# An antibody Fv against the helix and loop surface of SdhE

The binder covered a patch of helices and connecting loops on the FAD assembly factor SdhE from Spongiibacteraceae, where exposed leucines and aromatic rings lay among charged side chains. All structures and outcomes described here were computed, and none was measured experimentally.

Target sequence: MYTENEIKRIYWGCRRGMLELDLVMVPFFEQRFRQLAERDQQRFVRLLECEDTQLFQWFLGKEQPEDADLAAIVEAINAFSKGTAP

Starting Fv: VH: QVQLVQSGAEVKKPGSSVKVSCKASGGTFSSYVTSWVRQAPGQGLEWMGGILVIKGIANYAQKFQGRVTITADESTSTAYMELSSLRSEDTAVYYCARHEYSESGSSGRRYNYRGIWGQGTTVTVSS VL: QSALTQPASVSASPGQSITISCTGTSSDDGLIPYVSWYQQHPGKAPKLLIFDVSNRPSGVSHRFSGSKSGNTASLTISGLQAEDEADYYCASIAMYSPLVFGTGTKVTVL

Modelled complex:
């Protein structure tokens, strides 16, 4: 379980300075992260270590992660984006 | 070369709505966020929100939540911003804008951003 | 609701250098990430001068430079010219907004 200071650090990790990524990652983090199982939270935190170019290709669906843990959390994020269209 | 061309000036009465268009030409539309930024007379720039068409995601600044709707038509490469319940304080120039990066095939994405702005649309709210 | 504070105005004579500060109130890591700077002449759309703290887009004069130290970013204009008379805005990320602009600085060339 993450402390409030750790949550703030993870939040800042979602703010990539590329609006295309921010608009995908930040809503997911704000609305789902605290409710994720610990395993999925760890997957999300690990995803933040990936490069922006790679993240964008995964979120566009043009590529898929080879790593099963990253693939799982990318799928969850993409499902959230599709299912929560404003 | 990418260009953003906006619809013309509007004069509106308080309580009405305005819808401004922003047509992109000469580049990819759906993969980039199109932002809307306004500037009241003599005031600074204020981000209103943006849309990432390929994911169907619009995001709004808290100040405008509930009054602004940002949409897009991918077939015409046009983004729209609609502001409702207009007040005199909404008198401003409304810009659409986006950042683009160079697709150099390296990690140079962040180092080659280009800022692209529409020409602005003056909206005047008066009785 | 700007989270980035700039001086309201700065003035100097042609040929001098000026520096415009941009100070954030959201500084969990003590930094203002991905700061950009825009120049705006009256009646015109803003023009991007600097992105990601210190990078110049193609076509922007080398007289414009950017830097950052702690929670403060700076735009420096060296060799000030008459056409540099304009409004200047920084922009960055805030804790609760994906994009926020600074309060703006009017540069006057004396």

Numbering is sequential along each chain, and binder residues are marked VH or VL. Initially, VH V33 and CDR-H2 covered target L19, E20 and L23, while VL met target Y11, W12 and the loop from R15 to G17. Each variant was made from the best design so far, called the working design, and compared with it.

## VH L to V at position 52

VH L52, in CDR-H2, rested against target E20. The valine variant showed greatly reduced predicted binding and was discarded. It could not be placed reliably on the target, so its contacts were unknown. The shorter, beta-branched valine may have been unable to reach the surface that leucine covered.

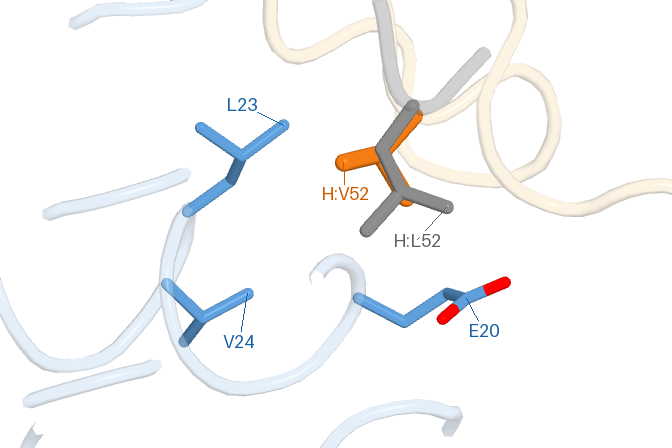
VH L to V at position 52, with the old side chain in gray, the new one in orange, and target E20, L23 and V24 in blue. The close-ups each come from a single predicted structure, whose polar contacts are dashed; the text goes by what most predictions agree on, which may be fewer bonds.

## VH S to D at position 31, R to G at 110 and Y to R at 113

VH S31, in CDR-H1, grazed target E20 and F56. In CDR-H3, VH R110 formed a salt bridge with target D52, and VH Y113 had no lasting contact. Of the working design and this variant, the better predicted binder was the variant, so all three changes were carried forward.

VH D31 lay against target L60 and formed a salt bridge with K62. VH G110 gave up the bridge to target D52, and VH R113 brushed target G17. VH H99 also met target L19, while VH R109 approached the like-charged target R16. The new charge pair plausibly helped, but no change was tested alone.

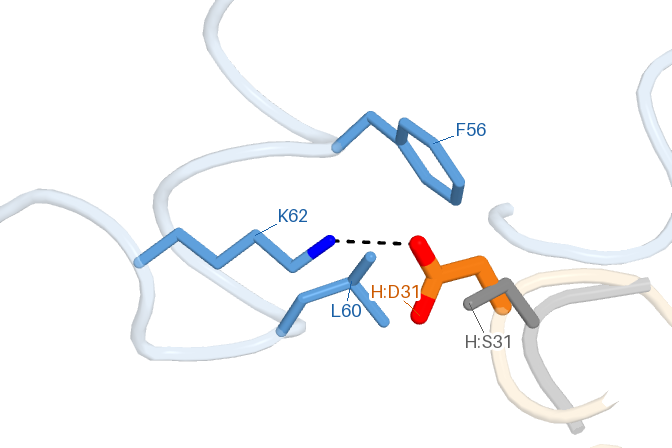
VH S to D at position 31, beside target F56, L60 and K62.

## VL Y to W at position 96

VL Y96, in CDR-L3, lightly touched target Y11 and R15. With tryptophan, the predicted association seemed to hold, and the change was not kept. The larger ring found no steady contact, suggesting that this side chain contributed little.

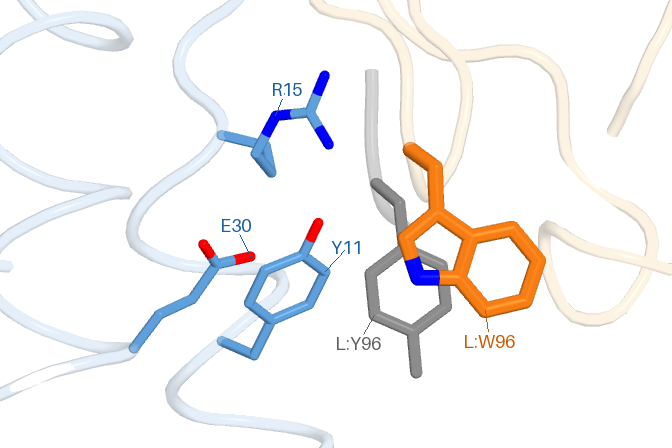
VL Y to W at position 96, with target Y11, R15 and E30.

## VH Y to W at position 32 and G to K at 50

VH Y32 skimmed target E20, and VH G50 skimmed target L23. In this variant, the modelled bond with the target was far weaker than in the working design, and both changes were dropped. No credible complex emerged. Lysine may have forced bulk and charge against a hydrophobic patch, although the tryptophan could also have been responsible.

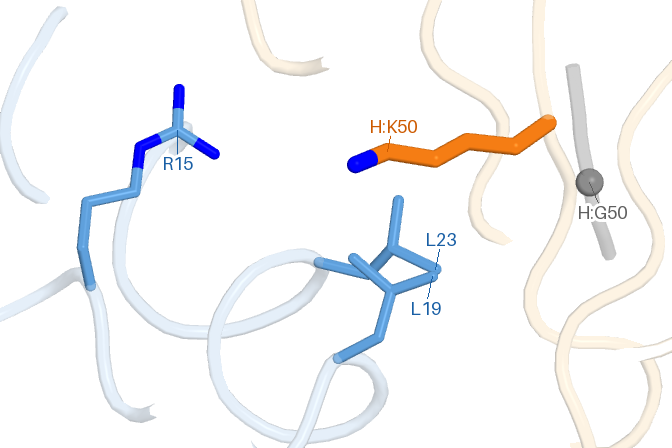
VH G to K at position 50, near target R15, L19 and L23.

## VH V to R at position 33, G to A at 105 and S to R at 106

VH V33 nestled among target L19, E20 and L23, with a backbone hydrogen bond to E20. VH G105 and S106 made no persistent contact. With these changes applied, binding was predicted to be sharply reduced, and the variant was rejected. Its binding geometry was uncertain. A long, charged arginine at the closely packed VH position 33 was the likeliest cause, though it was not isolated.

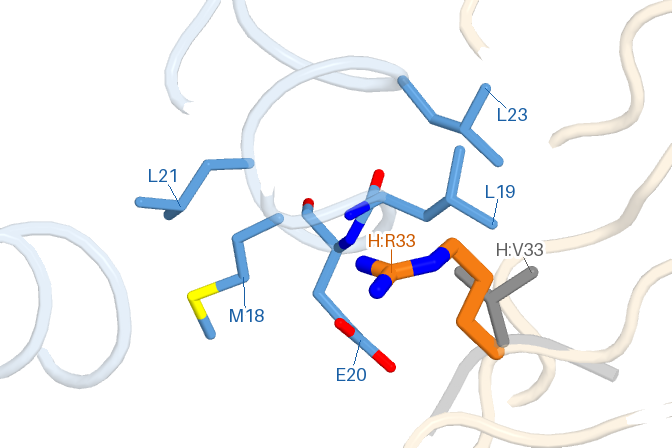
VH V to R at position 33, with the variant laid onto the earlier pose beside target L19, E20 and L23.

## VH V to I at position 33 and G to T at 56

This variant enlarged VH V33, beside target L19, E20 and L23, and replaced VH G56, which grazed target A85 and P86. It was predicted to perform worse than the working design and was set aside.

Both new residues kept the old contacts, but packing was lost between VH R109 and target D52, and between VL I93 and target W12. The local contacts did not explain the result. Extra bulk or lost glycine flexibility may have disturbed the wider fit.

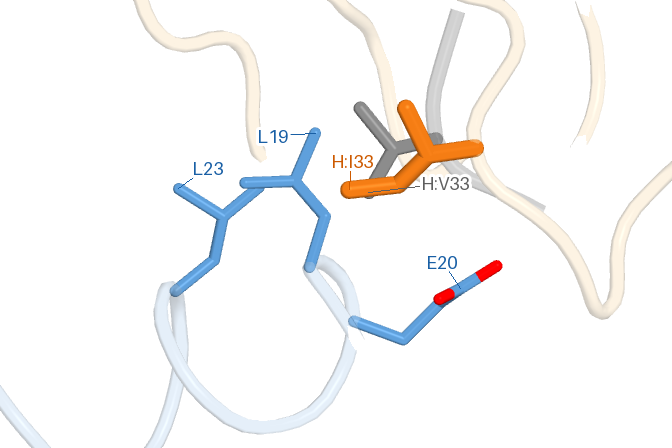
VH V to I at position 33, among target L19, E20 and L23.

## VL Y to Q at position 34

VL Y34, in CDR-L1, lay across target R16 and G17. The glutamine variant showed essentially unchanged predicted binding, and tyrosine stayed. VL Q34 still met target R16. VL M95 lost its backbone hydrogen bonds and its packing with target W12, perhaps offset by a new contact between VL P98 and target L23.

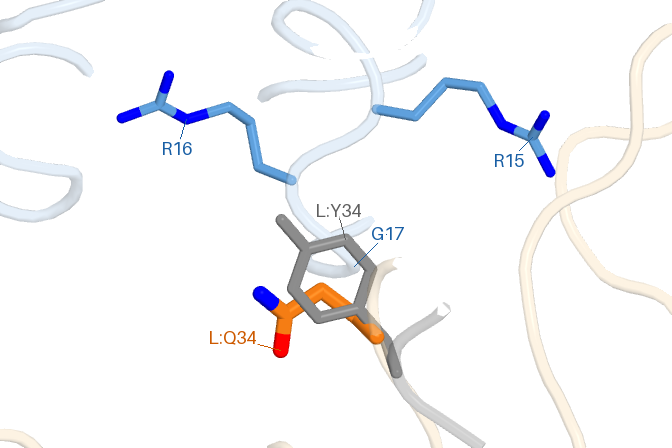
VL Y to Q at position 34, against target R15, R16 and G17.

## VH D to E at position 31

VH D31 touched target L60 and paired with K62. Of the working design and the glutamate variant, neither was clearly the better predicted binder, so aspartate remained. Glutamate preserved both interactions, although VH H99 left target L19. The flexible target lysine apparently accepted an acid of either length.

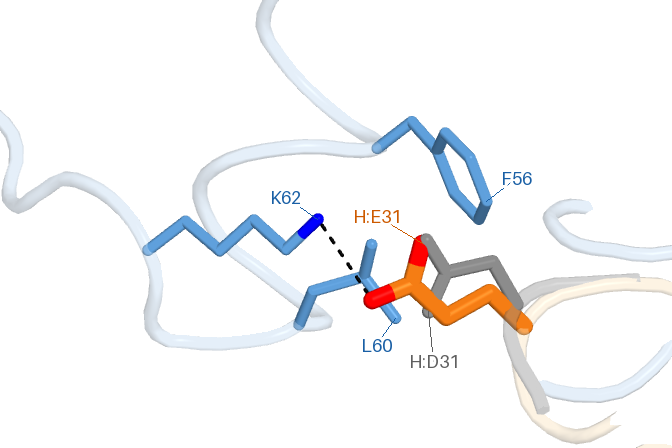
VH D to E at position 31, with target F56, L60 and K62.

## VH G to P at position 105

VH G105, in CDR-H3, had no stable partner on the target. With proline, the computed association seemed to hold, and glycine was retained. Proline also stayed clear of the target. New contacts from VH E103 to target T53 and from VL P98 to target L23 apparently added little.

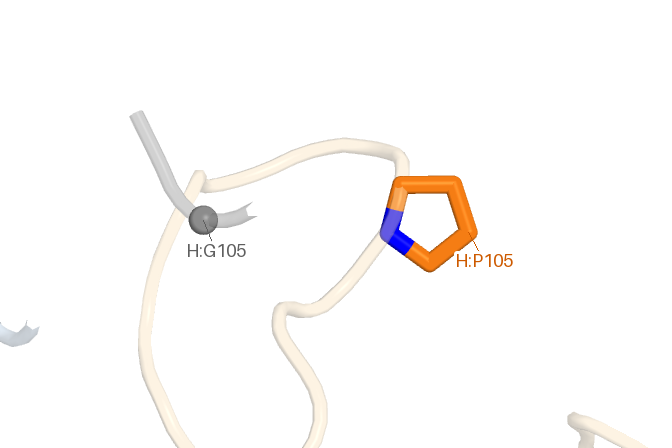
VH G to P at position 105, with the old binder laid onto the new pose and no target residue close enough to draw.

## VH Y to F at position 32 and VL M to F at 95

VH Y32 brushed target E20. VL M95 lay against target K8, Y11 and W12, with backbone hydrogen bonds to Y11 and R15. In this variant, the predicted bond was about as strong as in the working design, and neither change was adopted.

VH F32 settled onto target E20, and VL P98 onto target R15. VL F95 kept its interactions with target Y11 and W12 but lost those with K8 and R15. Gains and losses may have cancelled.

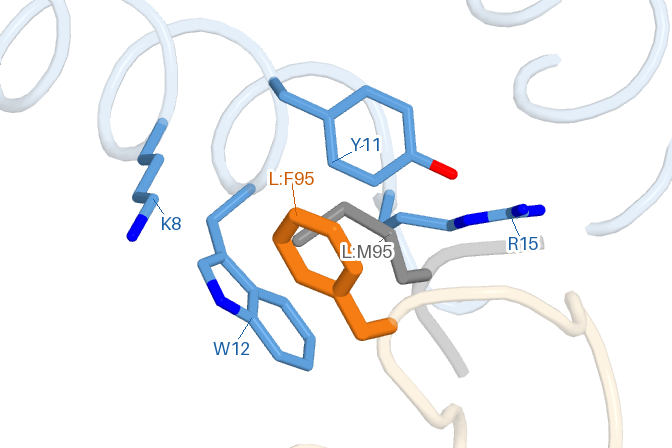
VL M to F at position 95, beside target K8, Y11, W12 and R15.

## VH G to W at position 50, with VL D to W at 29 and S to Q at 97

VL D29 formed a salt bridge with target K8, while VH G50 and VL S97 grazed target L23 and R15, respectively. With these changes applied, binding was expected to be reduced, and the working design stood.

VH W50 pressed against target L23, VL W29 traded the salt bridge for contact with target Y11, and VL Q97 found no steady partner. The binder shifted, gaining contacts with target M18 and R15 but losing others with L23, D52 and W12. Crowding by the large rings or the missing charge pair could account for the decline.

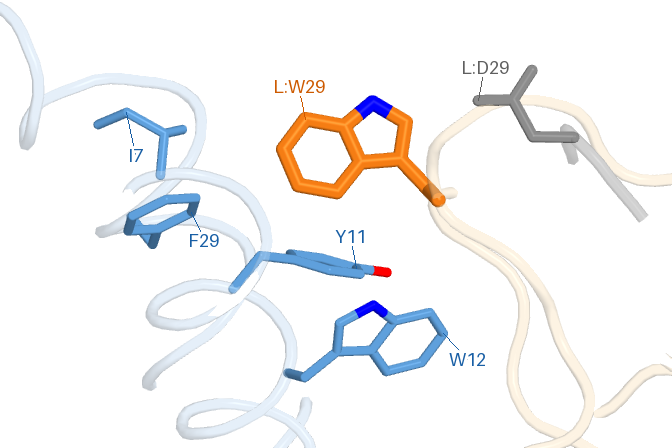
VL D to W at position 29, with the old binder laid onto the new pose near target I7, Y11, W12 and F29.

## VH S to T at position 106

VH S106 made no sustained contact with the target. The threonine variant was predicted to perform on par with the working design and was not retained. Threonine made no such contact either, so its extra methyl group probably had nothing to engage.

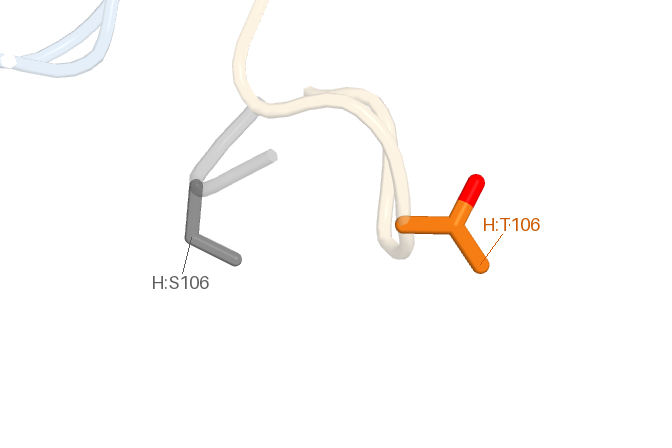
VH S to T at position 106, with the old binder laid onto the new pose and no target residue within drawing range.

## VH H to D at position 99 and VL P to L at 98

VH H99 and VL P98 both leaned on target L19. This variant showed improved predicted binding and became the working design.

VL L98 reached target L19, D22 and L23, and both it and VL S97 gained backbone hydrogen bonds to target R15, while VL M95 lost its own. VH D99 only grazed target E20. Leucine offers a longer hydrophobic side chain and the backbone NH that proline lacks, making it a plausible contributor, but the two changes were not separated.

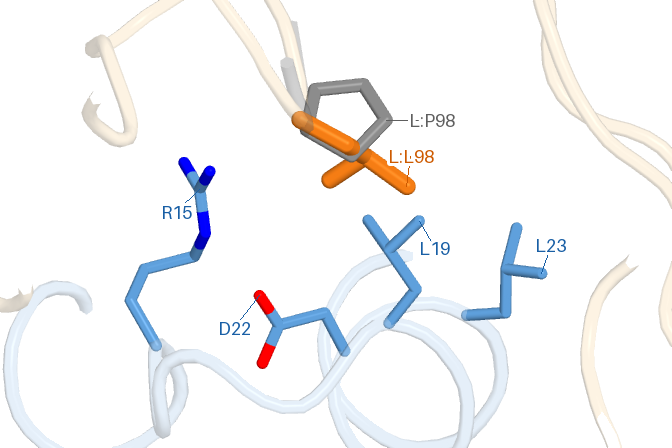
VL P to L at position 98, with target R15, L19, D22 and L23.

## VH G to V at position 108

VH G108, in CDR-H3, made glancing contact with target E51. With valine, the modelled association seemed to hold, and the change was passed over. VH V108 merely brushed target D52, probably burying too little surface to matter.

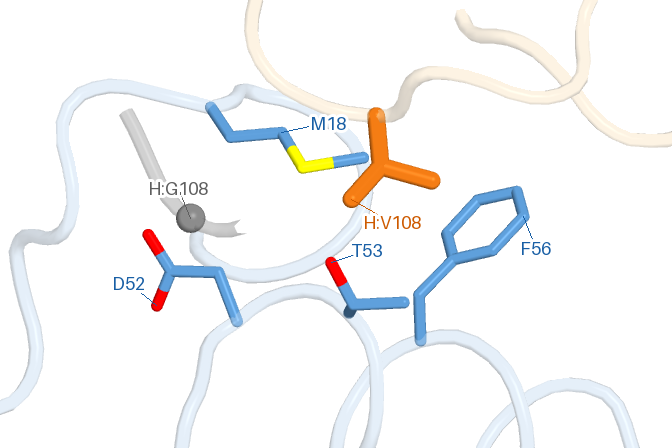
VH G to V at position 108, with the old binder laid onto the new pose beside target M18, D52, T53 and F56.

## VH G to L at position 108

The same glycine near target E51 was changed to leucine. In this variant, the predicted bond was about as strong as in the working design, which again stayed in place. VH L108 met target M18 and T53 and made a backbone hydrogen bond to T53. However, VL I93 and M95 both lost their packing with target W12, which may have offset that gain.

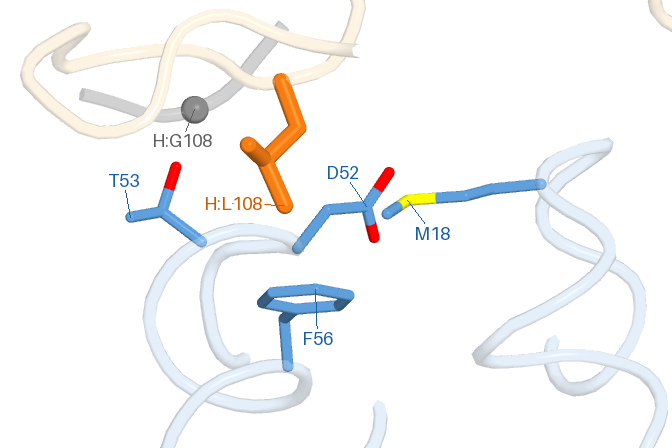
VH G to L at position 108, with the old binder laid onto the new pose near target M18, D52, T53 and F56.

## VH D to S at position 31 and VL Y to L at 34

VH D31 touched target L60 and paired with K62, while VL Y34 covered target R16 and G17. Of the two designs, the better predicted binder was the working design, which was kept.

VH S31 retained target L60 but lost the salt bridge, and VL L34 retained only target R16. Because glutamine had earlier been tolerated at VL position 34, the lost charge pair seemed the likelier cause, though an effect of leucine could not be excluded.

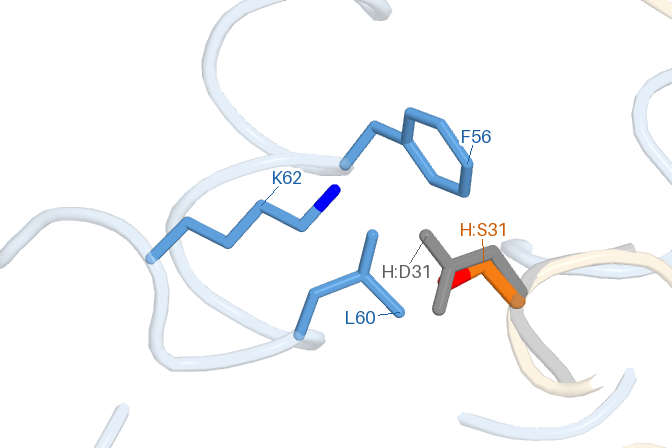
VH D to S at position 31, near target F56, L60 and K62.

## VL M to L at position 95

VL M95 now rested on target Y11 and W12. With leucine in its place, binding was predicted to be maintained, and methionine stayed. VL L95 only skimmed target Y11, suggesting that close packing by this side chain was dispensable.

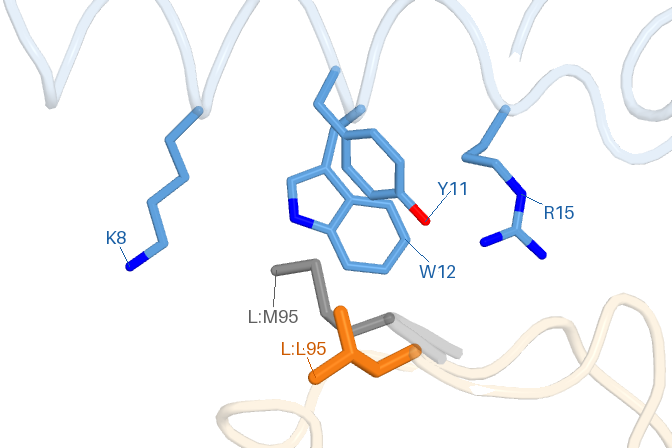
VL M to L at position 95, with target K8, Y11, W12 and R15.

## VH Y to R at position 111

VH Y111, in CDR-H3, lightly touched target M18 and D52. The arginine variant was predicted to perform better than the working design and replaced it.

VH R111 formed a salt bridge with target D52, hydrogen-bonded to the backbone of R16 and lay against G17. VH N112 gained a backbone-to-backbone hydrogen bond with target G17, and VH R109 replaced VH Y101 against target M18. Arginine probably suited this site because it can both pair with an acid and donate hydrogen bonds to an exposed loop backbone.

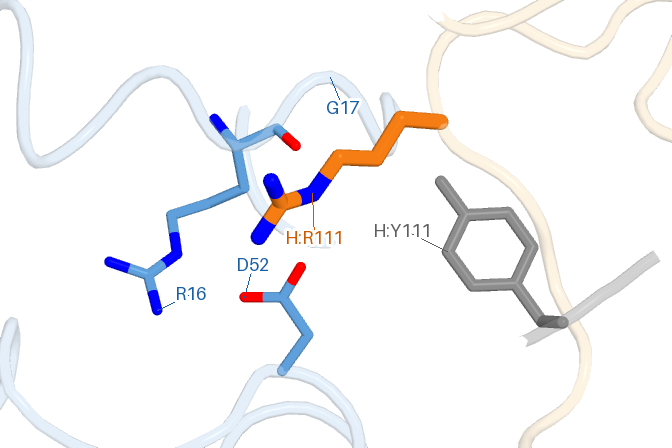
VH Y to R at position 111, with the old binder laid onto the new pose beside target R16, G17 and D52.

## The final design and what the predictions favored

That variant was the best overall. In VH it carried S to D at position 31, H to D at 99, R to G at 110, Y to R at 111 and Y to R at 113, and in VL it carried P to L at 98. Its predicted binding was far better than that of the starting Fv, although confidence in the modelled interface was moderate.

Final Fv: VH: QVQLVQSGAEVKKPGSSVKVSCKASGGTFSDYVTSWVRQAPGQGLEWMGGILVIKGIANYAQKFQGRVTITADESTSTAYMELSSLRSEDTAVYYCARDEYSESGSSGRGRNRRGIWGQGTTVTVSS VL: QSALTQPASVSASPGQSITISCTGTSSDDGLIPYVSWYQQHPGKAPKLLIFDVSNRPSGVSHRFSGSKSGNTASLTISGLQAEDEADYYCASIAMYSLLVFGTGTKVTVL

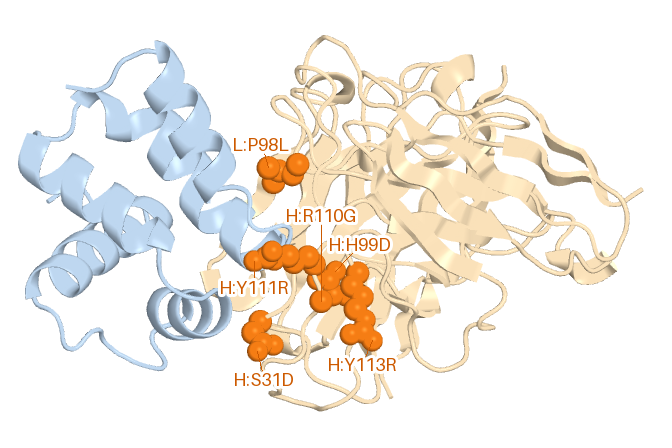
The final complex, with the target in pale blue, the binder in pale orange and side chains that differ from the start as orange spheres.

The predictions favored closely fitted aliphatic side chains over target L19, E20 and L23, namely VH V33, VH L52 and VL L98. Around this center they favored complementary charges: an acid at VH position 31 for target K62, arginine at VH position 111 for target D52, and possibly VL D29 for target K8. Hydrogen bonds to the target loop from R15 to G17 also accompanied improvement. Of the retained changes, only the arginine at VH position 111 was tested alone.

The predictions argued against shortening VH L52 and, less certainly because those changes came in groups, against enlarging VH V33 or G50 or removing the acids that faced target lysines. The changes tried alone at VH positions 105, 106 and 108 and VL positions 34, 95 and 96 were tolerated but brought no predicted benefit.